Side-chain replacements in a nanobody directed at a putative bacterial tRNA (cytidine(34)-2'-O)-methyltransferase

Target methyltransferase: MTINVVLYQPEIPANTGNIARTCAATDTKLHLIRPLGFSTDDKMLRRAGLDYWQYVDITYYDSIEAFFEQTDGTYYLLTKFGSKTHTSQDFTDTNENHYFIFGKETTGLPGWVKDKYENTALRIPMNDNVRALNLSNTAAILIYEALRQQNYPGLS

Starting nanobody, numbered sequentially along the chain: QVQLQESGGGLVQAGGSLRLSCAASGTTFTIDYMGWYRQAPGKERELVASISIDGDPFYADSVKGRFTISRDNAKNTVYLQMNSLKPEDTAVYYCAVWIPKRGALYGYDLYWGQGTQVTVSS

Here is the predicted structure of the unmutated complex.
């Protein structure tokens, strides 16, 4: 498992739910950094009709510092003005852990995280017809670009 | 400037019902998510229910089956039908709307109403 999605203090349940579904379908590991803006009771997630929740490899962290202490790999931020497009970054190394880090829907990521990882920040090209993309769509785009480069390991 | 006008709060006996509404004005932008939060004395504000522009709802486990969220996109108005109310539902209820943030790849500006008191007596 080399593809990882990291949600920092997610606030909108629909975004987390949609990302979890994509992770379940792709064997992508999901990392959730507390606090969440909604209840994380396992009963609530199961009662949302998400039988796929059992297939998602989810790890919770009490802080983004704890996440970095417990993990090793290459970490990517996604920003509007990132220096590389998502397709120009090499994700082909299946022995490397690739972490796509997404901030809060309102305030993003802590400043020190943005400062540390700005040189590896990615962008998804878009025009100006909309203000922003939906967080769960940006996660799905990144997951499937990395999978495309790895030739969909274990998927048909 | 975005303004949220809440109504429908009040005092009700346990087992009773209330209907909250919140109309958003002062924006021509789409409102991707609308919802209701509540804050009881001494507790943090918590999400009660939210609804996407496509009408897909989310409910906190504590209210599922008792509360129904809906929205009227033409009026930019969100409703919370609260049935089978319990004393533990007593809180200030806040309307919230999520409008896509300008200049970000993803994200939202979040706007709050002033809150409306709901008190459920035993």

All structures were modelled, and binding effects were predicted from them rather than measured.

1. P100V+Y106T+D109Y altered CDR3 of the starting binder. Pro100 had formed a backbone hydrogen bond to target Arg131, which Asp109 only grazed. Tyr106 had rested against target Phe102 and Leu135 and hydrogen-bonded to the Gly103 backbone. Once these replacements were in the sequence, predicted affinity was much lower. No reliable pose emerged; loss of the aromatic packing was one possible cause.

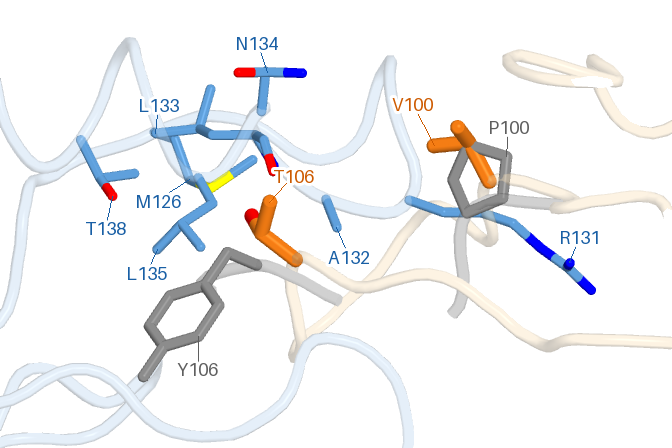
Y106T and P100V laid onto the earlier pose near target Arg131, Asn134 and Leu135, with old side chains gray, new ones orange and target residues blue. Dashes in these pictures mark polar contacts in a single prediction; some don't hold up in repeat predictions, and the text doesn't count them.

2. R102P replaced a CDR3 arginine that lay against target Arg131 despite their like charges. With R102P, predicted binding weakened. Pro102 still touched Arg131, while binder Tyr108 lost its hydrogen bond to target Asn134. Proline's restricted backbone may have cost more than the relief of repulsion gained.

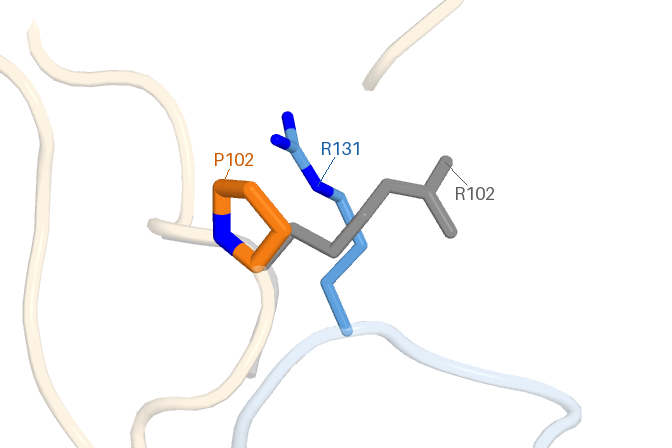
R102P beside target Arg131.

3. S50N+Y106D changed Ser50 in CDR2, which brushed target Pro13, and Tyr106, which contacted target Phe102, Gly103 and Leu135. The computed annotation was strongly affinity-reducing. The binder could not be placed with confidence, perhaps because a carboxylate suited the tyrosine's nonpolar surroundings poorly, although Asn50 could also have contributed.

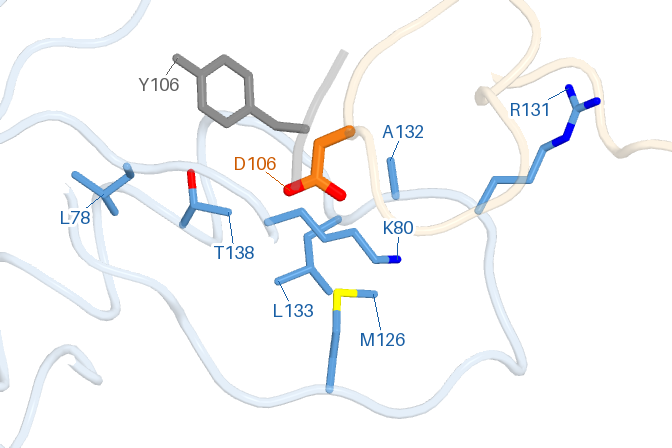
Y106D laid onto the earlier pose near target Leu78, Met126 and Leu133.

4. L110R replaced a CDR3 leucine that leaned on target Thr106. It left the nanobody a stronger predicted binder, and this variant became the current lead. Arg110 kept that contact and added a salt bridge to target Glu11. Its aliphatic stem probably stood in for leucine while its charged tip reached the carboxylate.

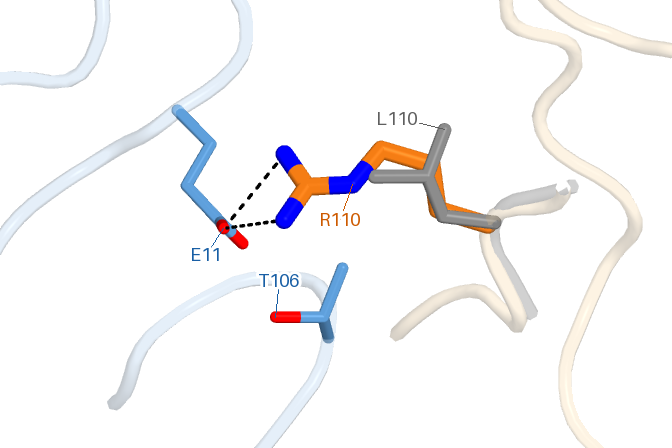
L110R with target Glu11 and Thr106.

5. W98F+L105F+Y106W changed three CDR3 residues. Trp98 had touched target Ile12, and Tyr106 target Phe102, Gly103 and Leu135. Leu105 had nestled among target Leu78, Thr79, Lys80, Ile124, Leu133 and Thr138. With these replacements, the binder was predicted to hold the target less firmly. Phe98 added target Thr106, and Phe105 traded packing against Leu133 and Thr138 for target Arg123 and Met126. Trp106 reached Leu78 but lost the Gly103 hydrogen bond. The two enlarged neighbours may have fitted their pocket less well.

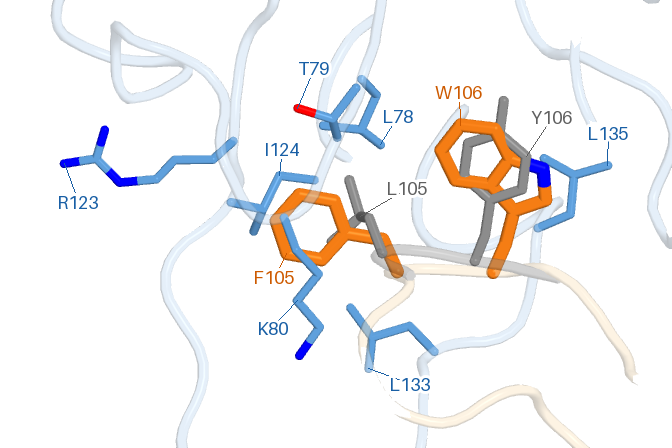
L105F and Y106W among target Leu78, Arg123, Ile124 and Leu135.

6. Y106F+Y108F+R110F put phenylalanine at three CDR3 positions. Tyr106 had hydrogen-bonded to target Gly103, Tyr108 to target Glu105 and Asn134, and Arg110 had paired with target Glu11. Once the phenylalanines were present, computed affinity was far lower. No dependable complex was obtained. Removing both hydroxyls and the charge probably stripped away polar contacts that oriented the loop.

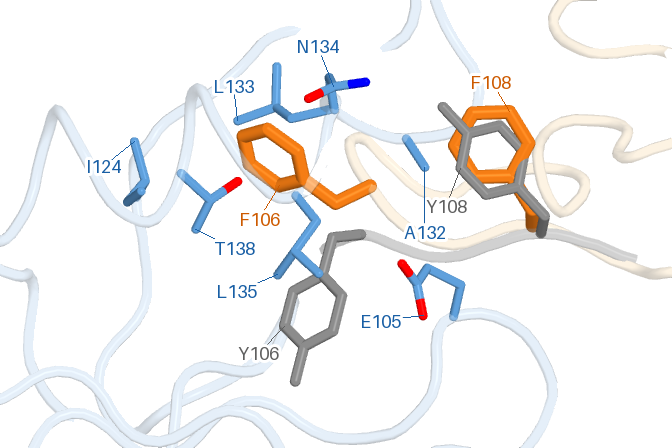
Y106F and Y108F laid onto the earlier pose near target Glu105, Asn134 and Leu135.

7. F29Y+G107H+Y108Q spanned CDR1 and CDR3. Phe29 had lain against target Arg131, and Gly107 had skimmed target Glu105, Ala132 and Leu133. Tyr108 had contacted target Ile12 and Glu105 and hydrogen-bonded to Asn134. With these replacements, predicted binding improved, and the variant became the current lead. Tyr29 stayed on Arg131, His107 hydrogen-bonded to the backbone of target Lys104, and Gln108 kept only the Glu105 contacts. Binder Asp109 gained a salt bridge to Arg131 and Pro100 met Ala132, whereas Lys101 lost its bond to target Thr106 and Leu105 its packing against Leu133. The new polar contacts plausibly outweighed the losses, but no single replacement could be credited.

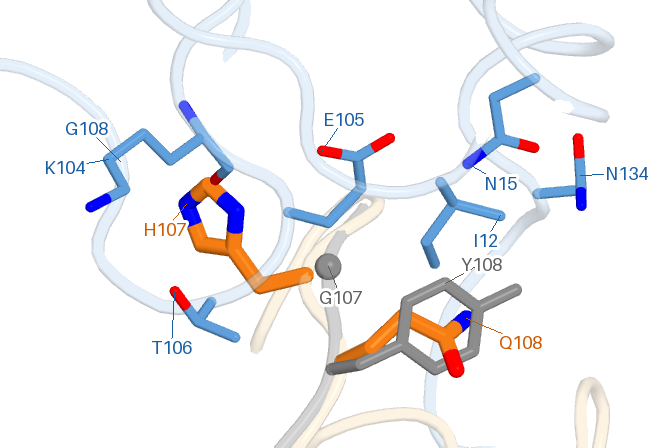
Y108Q and G107H with target Ile12, Lys104, Glu105 and Asn134.

8. D109M+R110S replaced the CDR3 residues that formed salt bridges with target Arg131 and Glu11, respectively. The pair was annotated as sharply affinity-reducing in the prediction. The pose was uncertain, consistent with two neutral side chains being unable to sustain either charge pair.

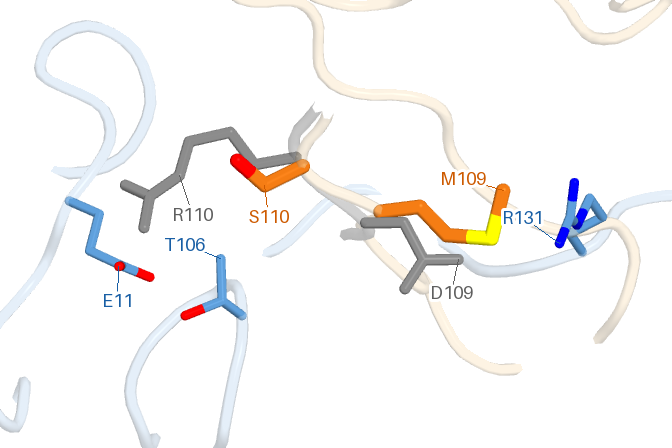
R110S and D109M laid onto the earlier pose near target Glu11, Thr106 and Arg131.

9. I99E+Q108K introduced charges into CDR3. Ile99 had scarcely reached target Arg131, while Gln108 had lain against target Glu105 and shared a backbone hydrogen bond with it. The replacements left the nanobody a much weaker predicted binder. No trustworthy pose resulted, and the earlier contacts did not explain the decline, since each new charge appeared to complement its target neighbour.

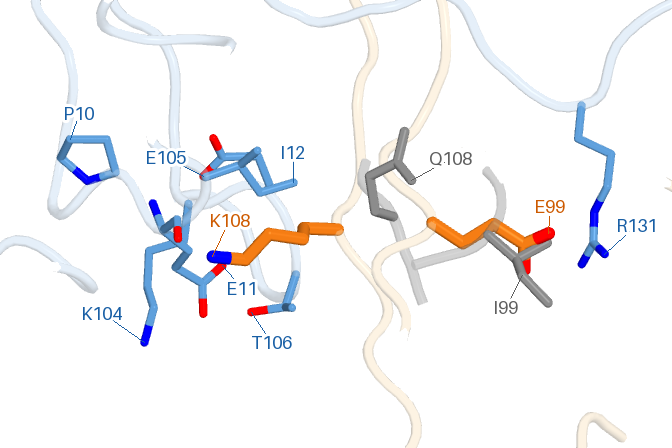
Q108K and I99E laid onto the earlier pose near target Lys104, Glu105 and Arg131.

10. W98Q+P100E+Q108Y combined two new CDR3 residues with a return to tyrosine. Trp98 had covered target Glu11, Ile12 and Thr106, Pro100 had engaged target Arg131 and Ala132, and Gln108 target Glu105. The modelled binder held the target far less firmly. Its position remained unresolved; losing both an aromatic surface and proline's rigidity may have unsettled the loop.

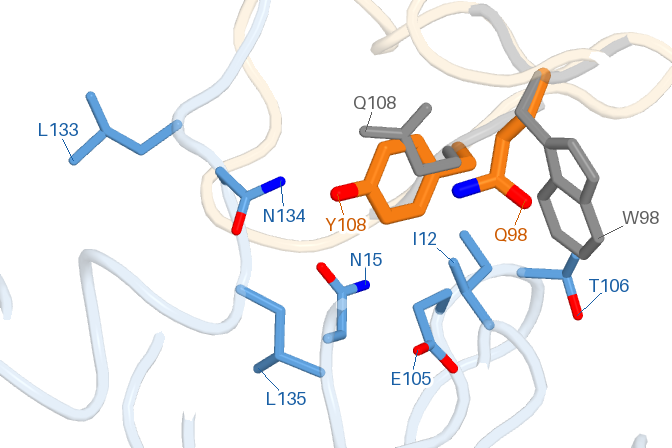
Q108Y and W98Q laid onto the earlier pose near target Ile12, Glu105 and Thr106.

11. F58V+R102W changed Phe58 in CDR2, which sat against target Pro13, Phe38 and Met44, and Arg102 in CDR3, close to target Arg131. Once both were in the sequence, expected affinity was much lower. Val58 no longer reached Phe38, and Trp102 lay against Arg131. Binder Asp109 lost its salt bridge, and His107 exchanged its bond to target Lys104 for contact with Gly108. Either the smaller CDR2 side chain or the disturbed CDR3 contacts could have been responsible.

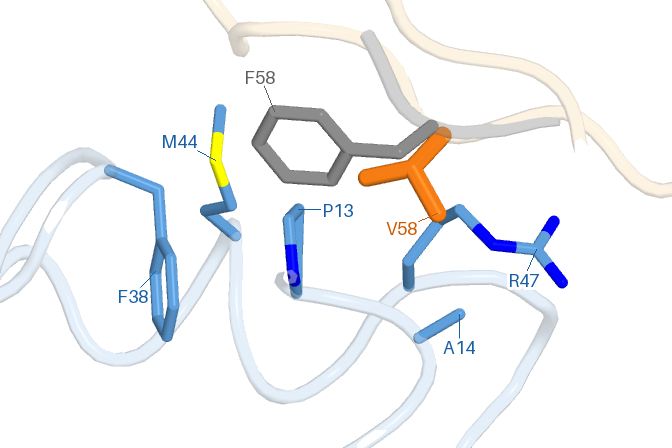
F58V with target Pro13, Phe38 and Met44.

12. F58A+P100D+G103I removed the Phe58 ring from the same patch and altered CDR3. There, Pro100 had contacted target Arg131 and Ala132, and binder Gly103 had lightly touched target Lys80, Phe81 and Arg131. With these replacements, predicted binding weakened greatly. No convincing pose was found. Lost packing may have been compounded by replacing proline and glycine, which often set a loop's shape.

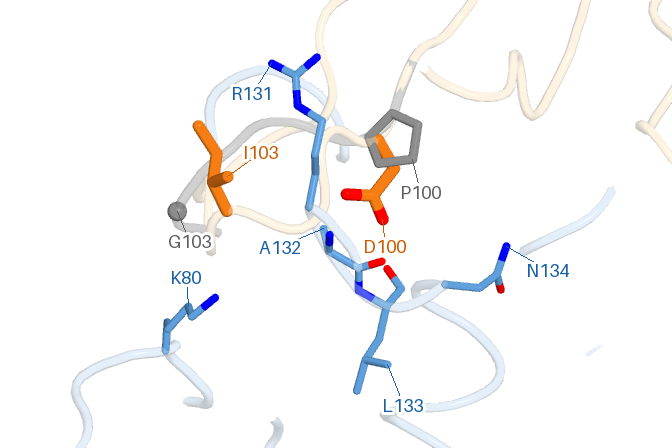
G103I and P100D laid onto the earlier pose near target Lys80, Arg131 and Ala132.

13. F58W enlarged the CDR2 ring that faced target Pro13, Phe38 and Met44. The computed annotation was roughly affinity-neutral, and the current lead was retained. Trp58 kept Pro13 and Phe38, while binder Asp61 took over the Met44 contact. Binder Trp98 lost contact with target Glu11 and Thr106. The patch seemed to accommodate a larger aromatic without net benefit.

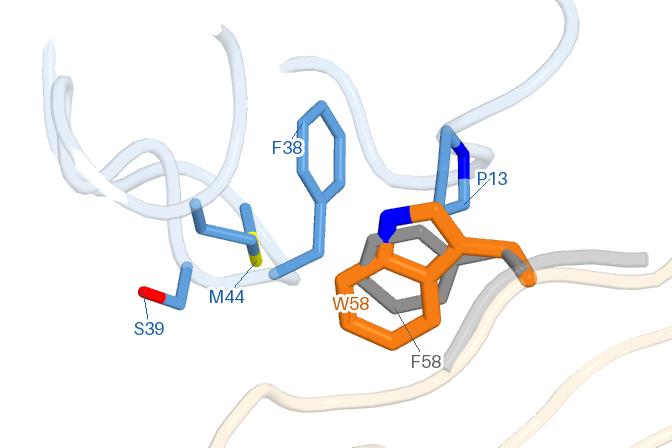
F58W with target Pro13, Phe38, Ser39 and Met44.

14. W98F+A104S changed two CDR3 residues. Trp98 had rested on target Glu11, Ile12 and Thr106, and Ala104 had grazed target Lys80, Arg131 and Ala132. The pair left the nanobody a stronger predicted binder and was carried into the current lead. Phe98 touched only Ile12, Ser104 remained peripheral, and binder Pro100 lost its packing against Ala132. These contacts did not account for the gain, and neither replacement was examined alone.

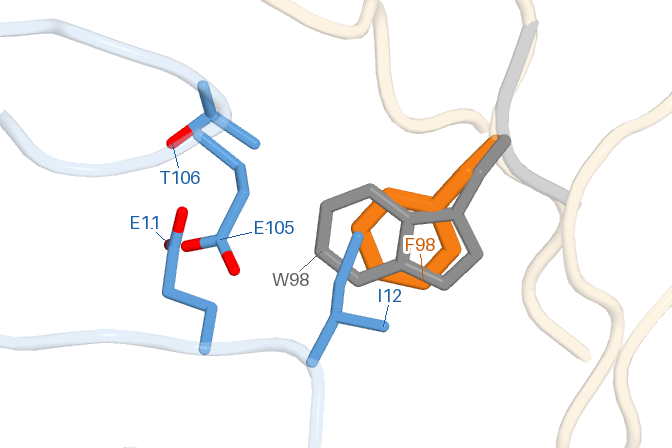
W98F with target Glu11, Ile12, Glu105 and Thr106.

15. P100A+S104D+D109F altered the CDR3 residues around target Arg131. Pro100 had hydrogen-bonded to it through the backbone, Ser104 had brushed it, and Asp109 had formed a salt bridge with it. With these replacements, the binder was predicted to hold the target much less firmly. Its placement was unreliable, possibly because the loop lost both a charge pair and a backbone constraint.

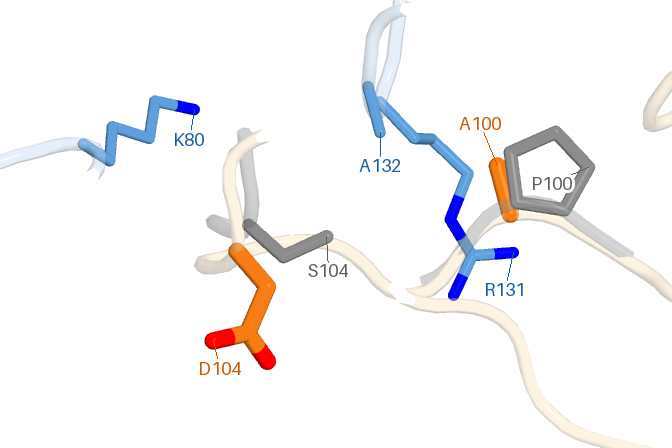
P100A and S104D with target Lys80, Arg131 and Ala132.

16. F58L+L105E changed Phe58 in CDR2, then against target Pro13 and Phe38, and Leu105 in CDR3. The latter had sat among target Leu78, Thr79, Lys80, Ile124 and Thr138, its backbone bonded to that of Leu133. Once both were present, predicted affinity was far lower. No credible pose was obtained. The cost of burying a carboxylate in the leucine's pocket was a likely factor, alongside loss of the CDR2 ring.

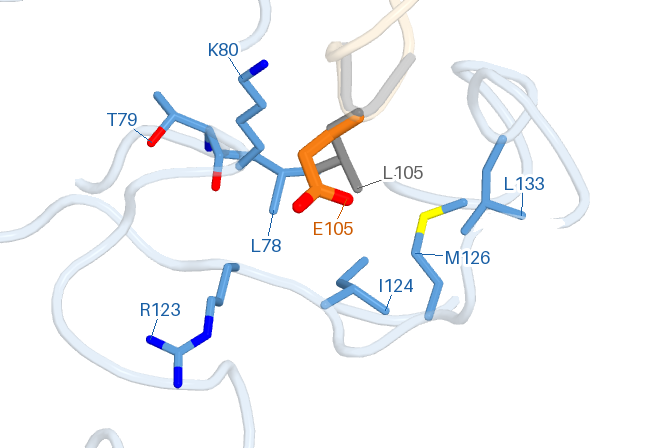
L105E among target Leu78, Lys80, Ile124 and Leu133.

Variant 14 was the best design overall, carrying F29Y+W98F+A104S+G107H+Y108Q+L110R. Its interface was modelled with confidence, and its predicted binding was far better than that of the starting nanobody.

Final sequence: QVQLQESGGGLVQAGGSLRLSCAASGTTYTIDYMGWYRQAPGKERELVASISIDGDPFYADSVKGRFTISRDNAKNTVYLQMNSLKPEDTAVYYCAVFIPKRGSLYHQDRYWGQGTQVTVSS

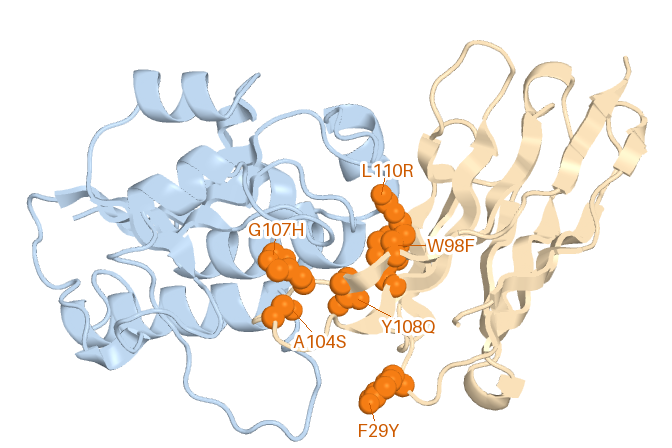
The final complex, with the target pale blue, the binder pale orange and side chains that differ from the start as orange spheres.

The predictions favored a binder whose CDR3 combined nonpolar anchors with well-placed polar contacts. Leu105 filled the pocket by target Leu78 and Ile124, Tyr106 offered a ring to target Phe102 and Leu135 and a hydrogen bond to Gly103, and an aromatic at position 98 covered target Ile12. Binder His107 and Gln108 bonded to the target backbone at Lys104 and Glu105. An acid at binder position 109 paired with target Arg131, and arginine at 110 with target Glu11, the only gain traced to a single replacement.

Outside CDR3, the favored designs kept an aromatic at position 58 against target Pro13 and Phe38, and another at 29 against target Arg131. Binder Tyr33, bonded to target Asn15 and Asn134, and framework residues Leu47, Asp61 and Lys64 also made contacts but were never varied. The predictions argued against proline at binder position 102 and, on evidence from combined replacements only, against acidic or bulkier residues at 105 and 106, nonaromatic residues at 58, replacing Pro100, and giving up the salt bridges at 109 and 110.